A helical minibinder against a CarD-like protein

A tryptophan on one of the target's helices marks one end of this binding site, offering a broad aromatic face for a binder to cover. The target is a CarD-like/TRCF RNAP-interacting domain-containing protein, possibly just one domain of it, and the binder is a two-helix design of 65 residues. The structures are modeled, and every statement about binding is a prediction drawn from them, not a measurement.

Target sequence: MNQLLGIGSRVRHPDYGVGVVINQQIKGHEISFVNHGVLIILYDEQMDIIEAVAPDTDRVSMRDIELVLSRVLKKWADVSEIVPLGQKWQGGSMILTPGVSGLQNKEWPIETFFHKIVMLRDRLRVLEQRLNASGLTDEEKVSMQQYITRCYGSLTSFNVLFQDKNHHFVGERGKE

Starting binder: SERERELRRLREILQELGNIIFLLKRFMEKSKDEGERKRARELYHIAVDAYEEVKEYYEKVKRQQ

The two are predicted to dock like this:
């Protein structure tokens, strides 16, 4: 298990040789190598520790981590498309109020809920691609596609969350 | 190739998630603030779930030749 190294720690990298830790960043340790200048080395990368200095106060805040995580999750969603949350919802909360008196509410950031909706869409798209590429008969493919289309139809209620109409769910709702 | 570009993109996402998970573990274990430890646990679970999803897809793409 790699450890967090404080500024002034000395290390030996198998490729870059000897260096000194000069900062800690989201992406890894910022290390000044004698022969390769300043590089960022991922936290899971193996290095020999010549001399460890205990880290001071945190150089990377929880807020920084939250922002970078949000960006990485958008990159993962970009396997299909970037799907922004509507601006009026940013920073907002979703509150579930129980129907039974005396029970506590449940609260989430709307952004967290929206992320789940976008991931569901992306998983349904992958399912469609796999269905289309499968060895199933045409009749079986049509039957399964109808369920996927109904899933999209059920999700249109959440279209109000999307910034762009191009990203709205479009599907078939069941006959009422 | 298109497949090689996709695999590289997925590896980059896995690396970023791995770094985030590493940092969140430190907050979960070392932070003196109860609220901060709780928030770190929440983000940790989100990051780990994402990591596993990306890894599963990465292995699938890798097998497609």
């Amino acid at each position: 298990m790699n450890q967090l190294l404080g500024i002034g720690s000395r290390v030996r990298h198998p490729d870059y040789g000897v260096g000194v830790v000069i900062n800690q960043q989201i992406k890894g340790h910022e290390i000044s190598f004698v022969n390769h200048g300043v590089l960022i080395i991922l936290y899971d990368e193996q290095m020999d520790i010549i001399e460890a200095v205990a880290p001071d106060t945190d150089r990377v805040s929880m807020r920084d981590i939250e922002l970078v995580l949000s960006r990485v999750l958008k990159k993962w969603a970009d396997v299909s498309e970037i799907v922004p949350l509507g601006q009026k919802w940013q920073g907002g909360s979703m509150i579930l109020t129980p129907g039974v008196s005396g029970l506590q509410n449940k609260e989430w950031p709307i952004e967290t809920f929206f992320h789940k909706i976008v991931m569901l869409r992306d998983r349904l798209r992958v399912l469609e691609q796999r269905l289309n590429a499968s060895g199933l008969t045409d009749e079986e493919k049509v039957s399964m596609q109808q369920y996927i289309t109904r899933c999209y139809g059920s999700l249109t209620s959440f279209n109000v969350l999307f910034q762009d109409k191009n990203h709205h769910f479009v599907g078939e709702r069941g006959k009422e | 190739s298109e497949r090689e570009r996709e695999l590289r993109r997925l590896r980059e996402i896995l690396q970023e998630l791995g770094n985030i998970i590493f940092l969140l573990k430190r907050f979960m274990e070392k932070s003196k603030d109860e609220g901060e430890r709780k928030r770190a646990r929440e983000l940790y679970h989100i990051a780990v779930d994402a990591y596993e999803e990306v890894k599963e897809y990465y292995e699938k793409v890798k097998r497609q030749q």

That tryptophan is W76, and at the outset it lies against the binder's L10, V54 and Y57. The binder's first helix runs along the target's V72, L69, V68 and I65 toward Y43 and the N-terminal loop, while its second helix crosses M62, E66 and L69. Each variant is compared with the working design, the best one so far.

The first variant combines F22M, R26H and F27K in the first helix, and is expected to be a stronger binder. M22 keeps the target's L4 and Y43, exchanging N2 and Q3 for M1. H26 gives up the arginine's salt bridge to target D58 but lies against P55 and T57. The binder's K27 still covers target M62 and I65, and adds hydrogen bonds to the backbone of T57 and V60, which phenylalanine cannot make. No mutation can be credited alone, and all three enter the working design.

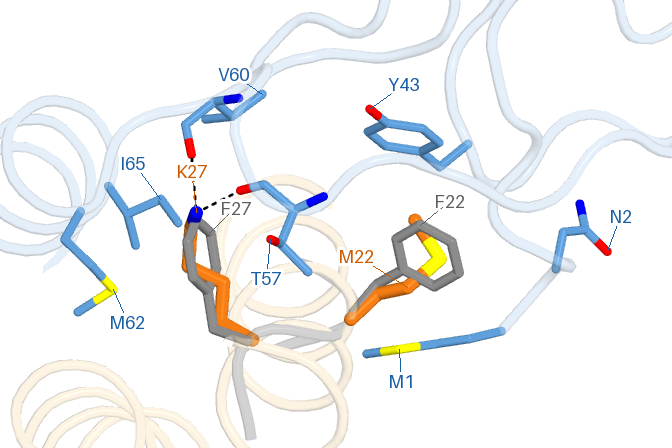
F27K and F22M near target M1, Y43, T57, V60, M62 and I65, with old side chains gray, new ones orange and target residues blue. Here and below, any dashes link polar atoms that lie close in one sampled model; a bond that most other predictions lack is treated as absent in the text.

A40W, in the second helix, makes the design much less likely to bind, by the model. The alanine sits against target M62. Tryptophan also reaches I65, but the binder's L24 loses M62, and its K27 loses both M62 and I65. The large ring probably displaces neighbors that already fill this space. Alanine stays.

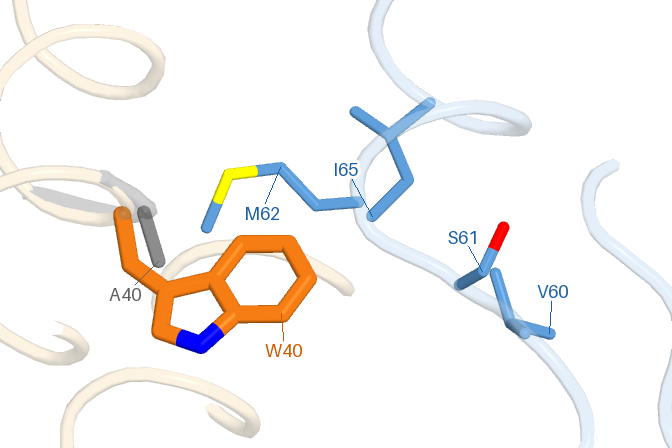
A40W beside target V60, S61, M62 and I65.

With S31D, in the loop between the binder's helices, predicted affinity is essentially unchanged. Serine only grazes target T57 and aspartate makes fuller contact, but it gains no charged partner. The mutation is left out.

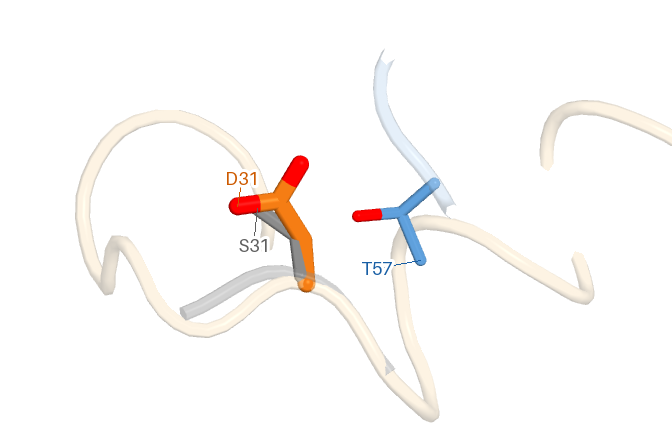
S31D next to target T57.

Together, M22F, H26R and D49N are expected to reduce affinity. Two of these restore starting residues. F22 trades target M1 for Q3, and R26 keeps L4 but leaves P55 and T57, without recovering its salt bridge. The binder's K27 also loses its hydrogen bond to the T57 backbone. Position 49 has no stable contact in either form, so I suspect the reversions, though the three are not separated. None is kept.

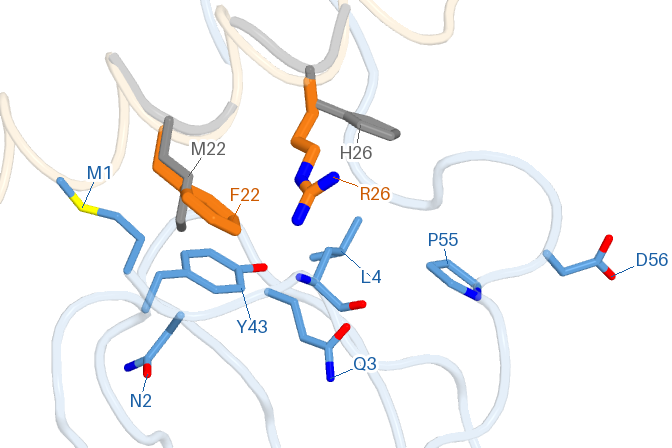
M22F and H26R among target M1, Q3, L4, Y43, P55 and D56.

Y57E, late in the second helix, leaves the design about as likely to bind in the model. Glutamate lies against target W76 just as tyrosine does, with minor contact changes elsewhere. An aromatic partner seems unnecessary at this position, but with nothing gained the tyrosine remains.

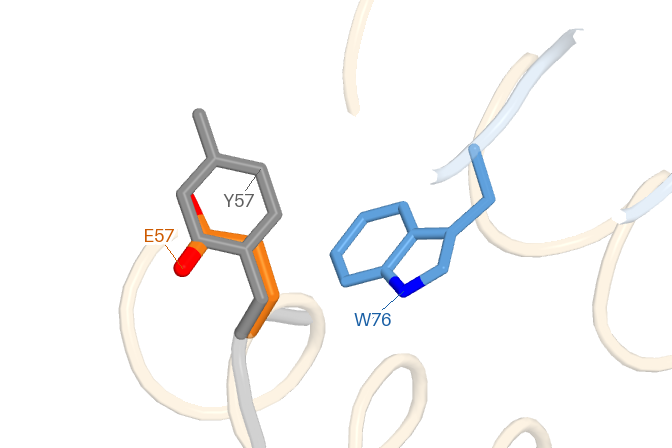
Y57E against target W76.

E42F is expected to enhance affinity. The glutamate, midway along the second helix, has no lasting contact, whereas phenylalanine reaches the target's I82, L85 and E111. The binder's H45 also comes against target P109 and E111. The likely benefit is that a ring covers nonpolar surface previously unused, while an acid is removed from the vicinity of E111. F42 joins the working design.

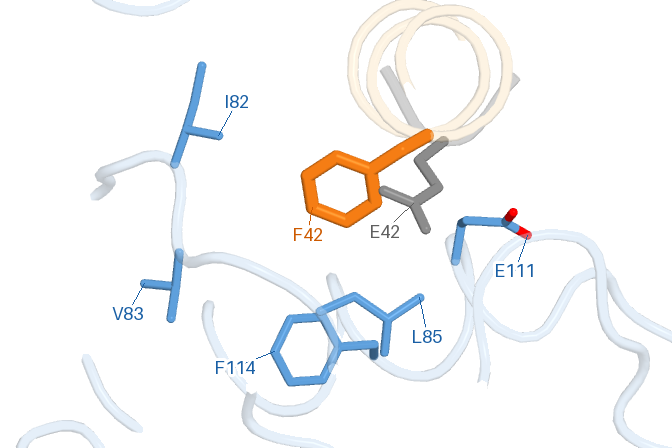
E42F with target I82, V83, L85, E111 and F114.

Shortening a first-helix side chain with L10V makes no real difference to predicted binding. Valine falls short of target W76, which leucine touches, and the binder's E53 loses its hydrogen bond to the same tryptophan. Meanwhile the binder's I46 picks up target L73. Either that compensates or the lost contacts matter little. Leucine is retained.

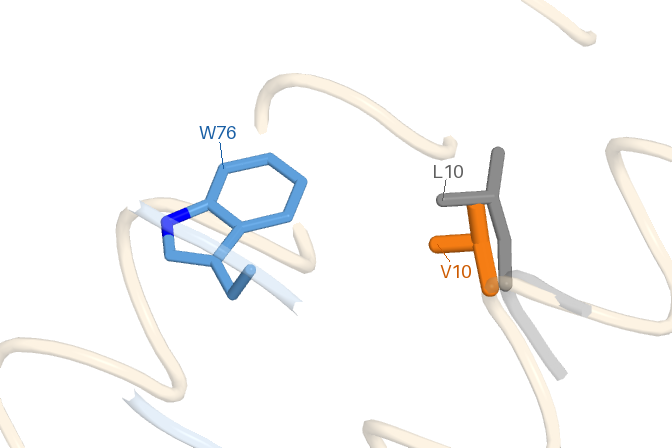
L10V near target W76.

The Q15R variant is expected to be neither a stronger nor a weaker binder. In this model the first-helix glutamine just brushes target L42 and D44. Arginine rests against D44 without forming a salt bridge, and is not adopted.

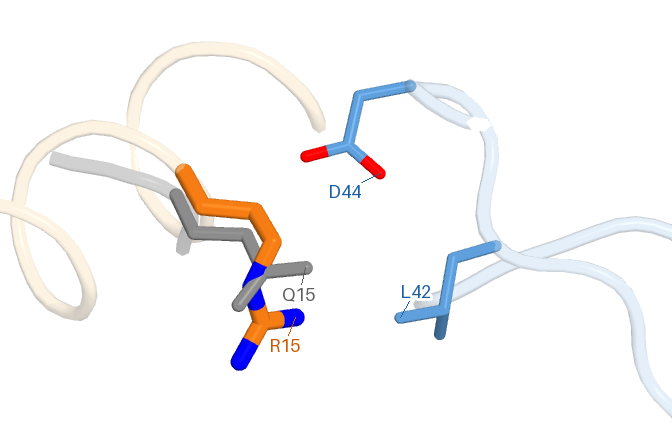
Q15R beside target L42 and D44.

H45L gives a design that is more likely to bind, by the model. Leucine touches the same target residues as histidine, P109 and E111, and the neighboring binder I46 gains target L73. A nonpolar side chain plausibly suits the proline ring and the aliphatic stem of the glutamate better, and leucine also favors a helix. L45 is carried forward.

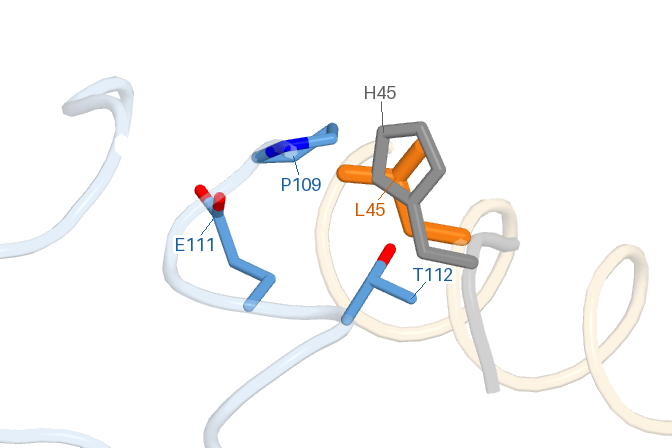
H45L with target P109, E111 and T112.

The combination of I13E, I20F and R39K is expected to be a much weaker binder. I13 hardly reaches target V72, while E13 forms a salt bridge with K75 and a hydrogen bond with W76. However, the binder's E16 loses its own bridge to K75. F20 keeps target I26 and V68 but loses the isoleucine's contacts with I65 and L69. K39 preserves the arginine's contacts with target M62 and E66. A poorly fitting ring in the hydrophobic center is my best guess, but the mutations are not isolated. All three are dropped.

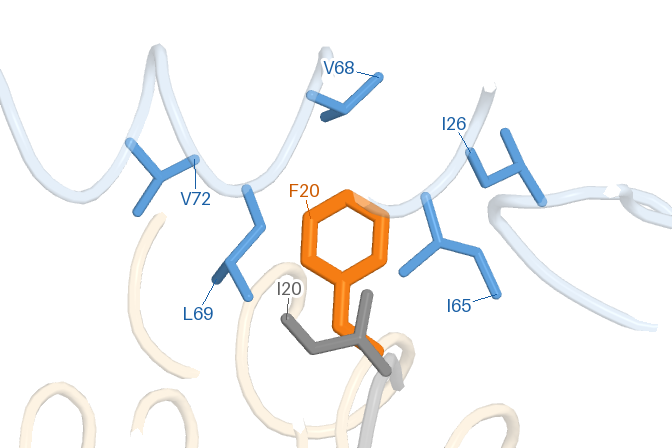
I20F among target I26, I65, V68, L69 and V72.

Q15R, now in the design carrying L45, has no appreciable effect on expected affinity. Here glutamine hydrogen-bonds to target D44, and arginine replaces that bond with a salt bridge while touching L42. Swapping one polar interaction for another appears to be an even trade, so glutamine stays.

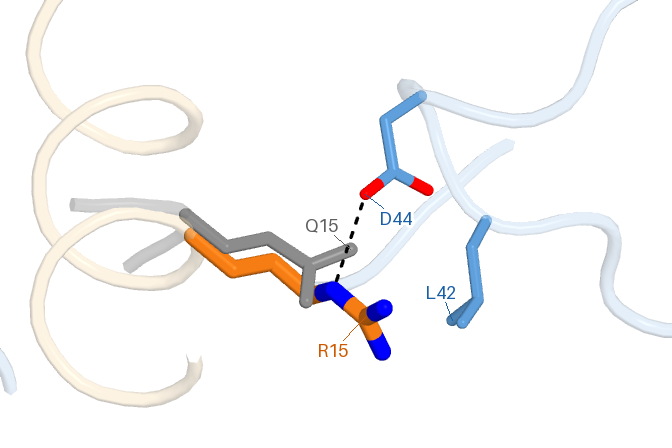
Q15R with target L42 and D44.

F42L makes binding less likely in the model. Phenylalanine in the working design spans target L85, E111 and F114, but leucine reaches only E111. Given the earlier result with glutamate, this suggests that nonpolar character alone is not enough and that the ring's reach matters. F42 is kept.

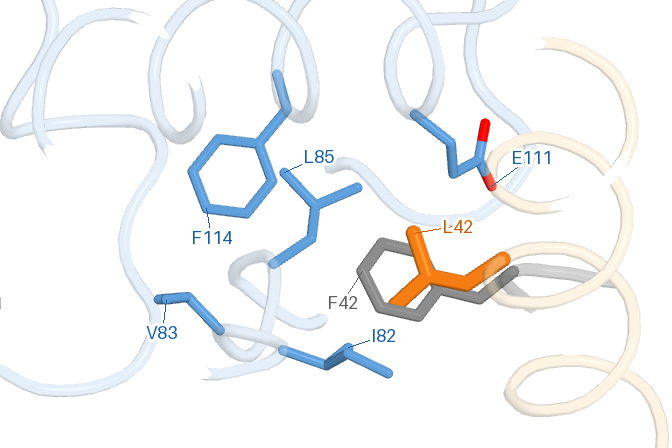
F42L near target I82, V83, L85, E111 and F114.

Predicted affinity holds level with K60R. Neither side chain, near the end of the second helix, engages the target consistently, and the charge is conserved. The working design is unaltered.

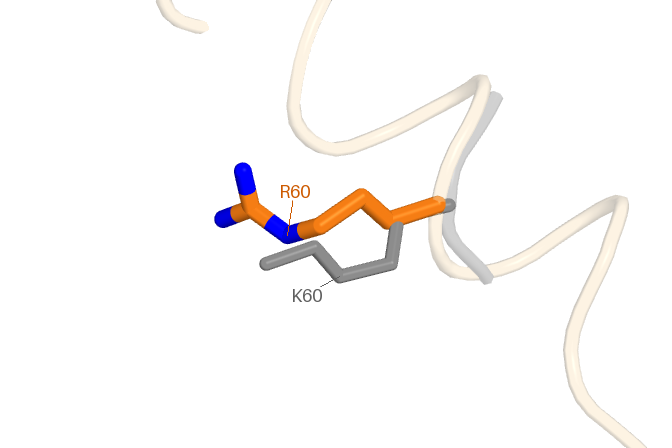
K60R, with no target residue close enough to draw.

G18A is expected to bind about as well as the working design. Alanine generally stabilizes a helix relative to glycine, but neither residue has a stable target contact here, and the only addition is the binder's Q15 leaning on target D44. Glycine remains.

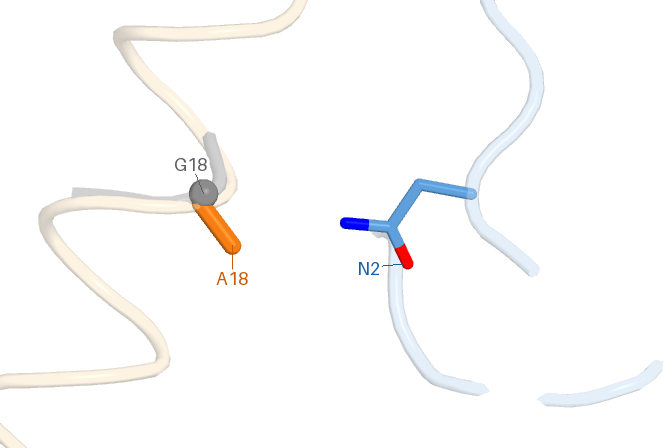
G18A near target N2.

Making R8K, Q15R and K38R together leaves the modeled likelihood of binding much the same. Position 8 stays clear of the target, R15 again turns the hydrogen bond to target D44 into a salt bridge, and R38 settles against target Q90, which lysine only skims. These peripheral exchanges seem to add little, and none is taken up.

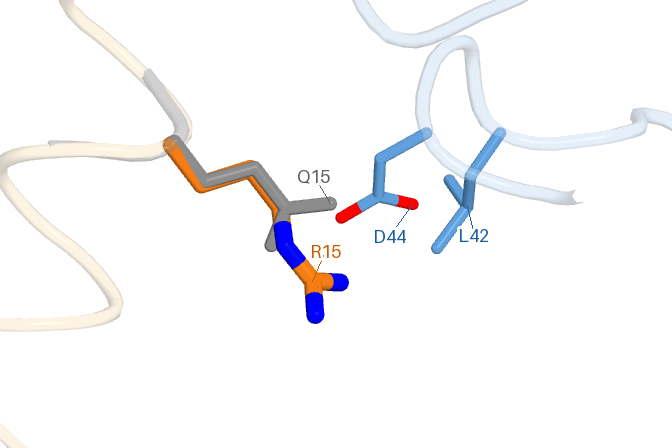
Q15R alongside target L42 and D44.

K30R, at the end of the first helix, is expected neither to enhance nor to reduce affinity. Both side chains make only glancing contact with target T57. Farther off, the binder's E16 loses its salt bridge to target K75 at no evident cost. Lysine stays.

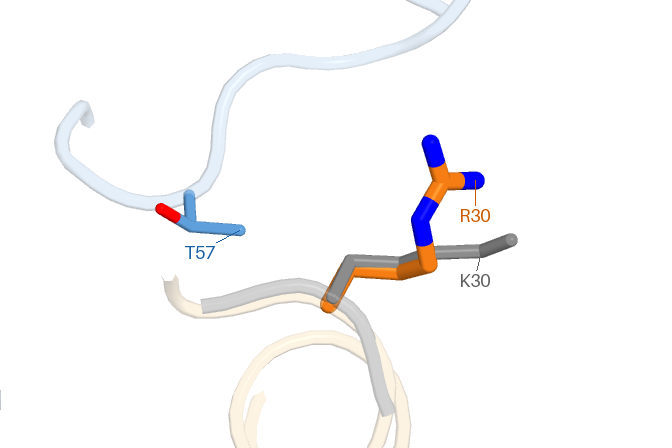
K30R beside target T57.

R9W yields a binder of similar predicted strength. Arginine has no persistent contact, while the new tryptophan lies against target W76. As with positions 10 and 57, altering contact at this end has little effect, and the mutation is set aside.

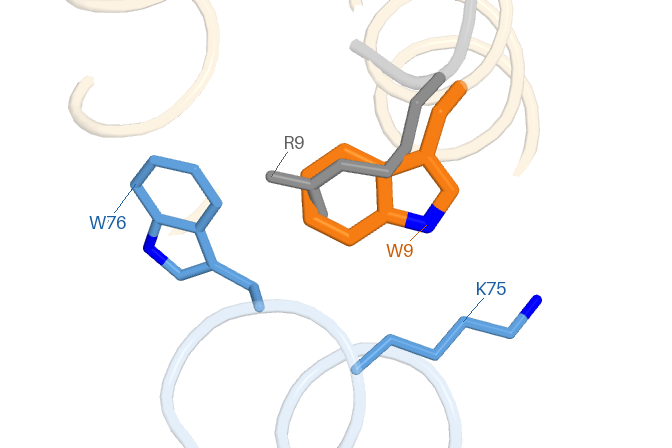
R9W with target K75 and W76.

N19Y is expected to weaken binding. Asparagine rests on target Y43, and tyrosine extends to I26 as well. But the binder's I20 loses target I26 and I65, and its E16 loses the salt bridge to R71. The larger ring may be prying the first helix away from its seat. Asparagine is retained.

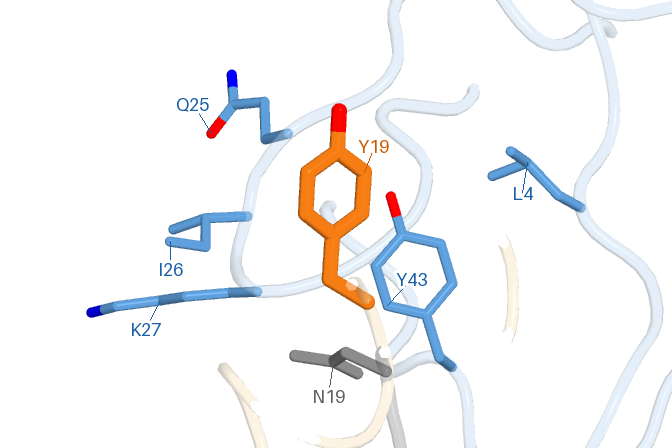
N19Y among target L4, Q25, I26, K27 and Y43.

The best design overall carries F22M, R26H, F27K, E42F and H45L. It is expected to be a much stronger binder than the starting design, and its interface is predicted with confidence.

Final binder: SERERELRRLREILQELGNIIMLLKHKMEKSKDEGERKRARFLYLIAVDAYEEVKEYYEKVKRQQ

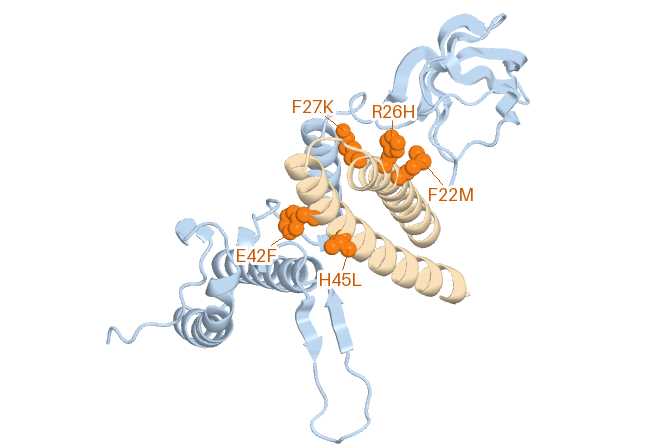
The final complex, with the target pale blue, the binder pale orange and side chains that differ from the start as orange spheres.

The predictions favor a binder that covers the target's hydrophobic stripe of M62, I65, V68, L69 and V72 with aliphatic side chains, here L17, I20, L23, L24, L43 and I46, while keeping position 40 small. At the target's loops they favor M22, H26 and K27 as a set, with methionine against L4 and Y43, and the histidine and lysine hydrogen-bonding to the backbone between P55 and V60. On the second helix they favor an aromatic ring at position 42, reaching target L85 and F114, and leucine at 45 against target P109.

Salt bridges border this core, from binder E16, R39, R41, D49 and E53 to target R71, K75, E66, E111 and K116, though their individual contributions are not established. The predictions show little reward for extra contact with target W76 or for arginines at the rim. They argue against shrinking binder position 42 and against bulky rings at 19, 40 and possibly 20, where a larger side chain comes with the loss of existing contacts with the stripe.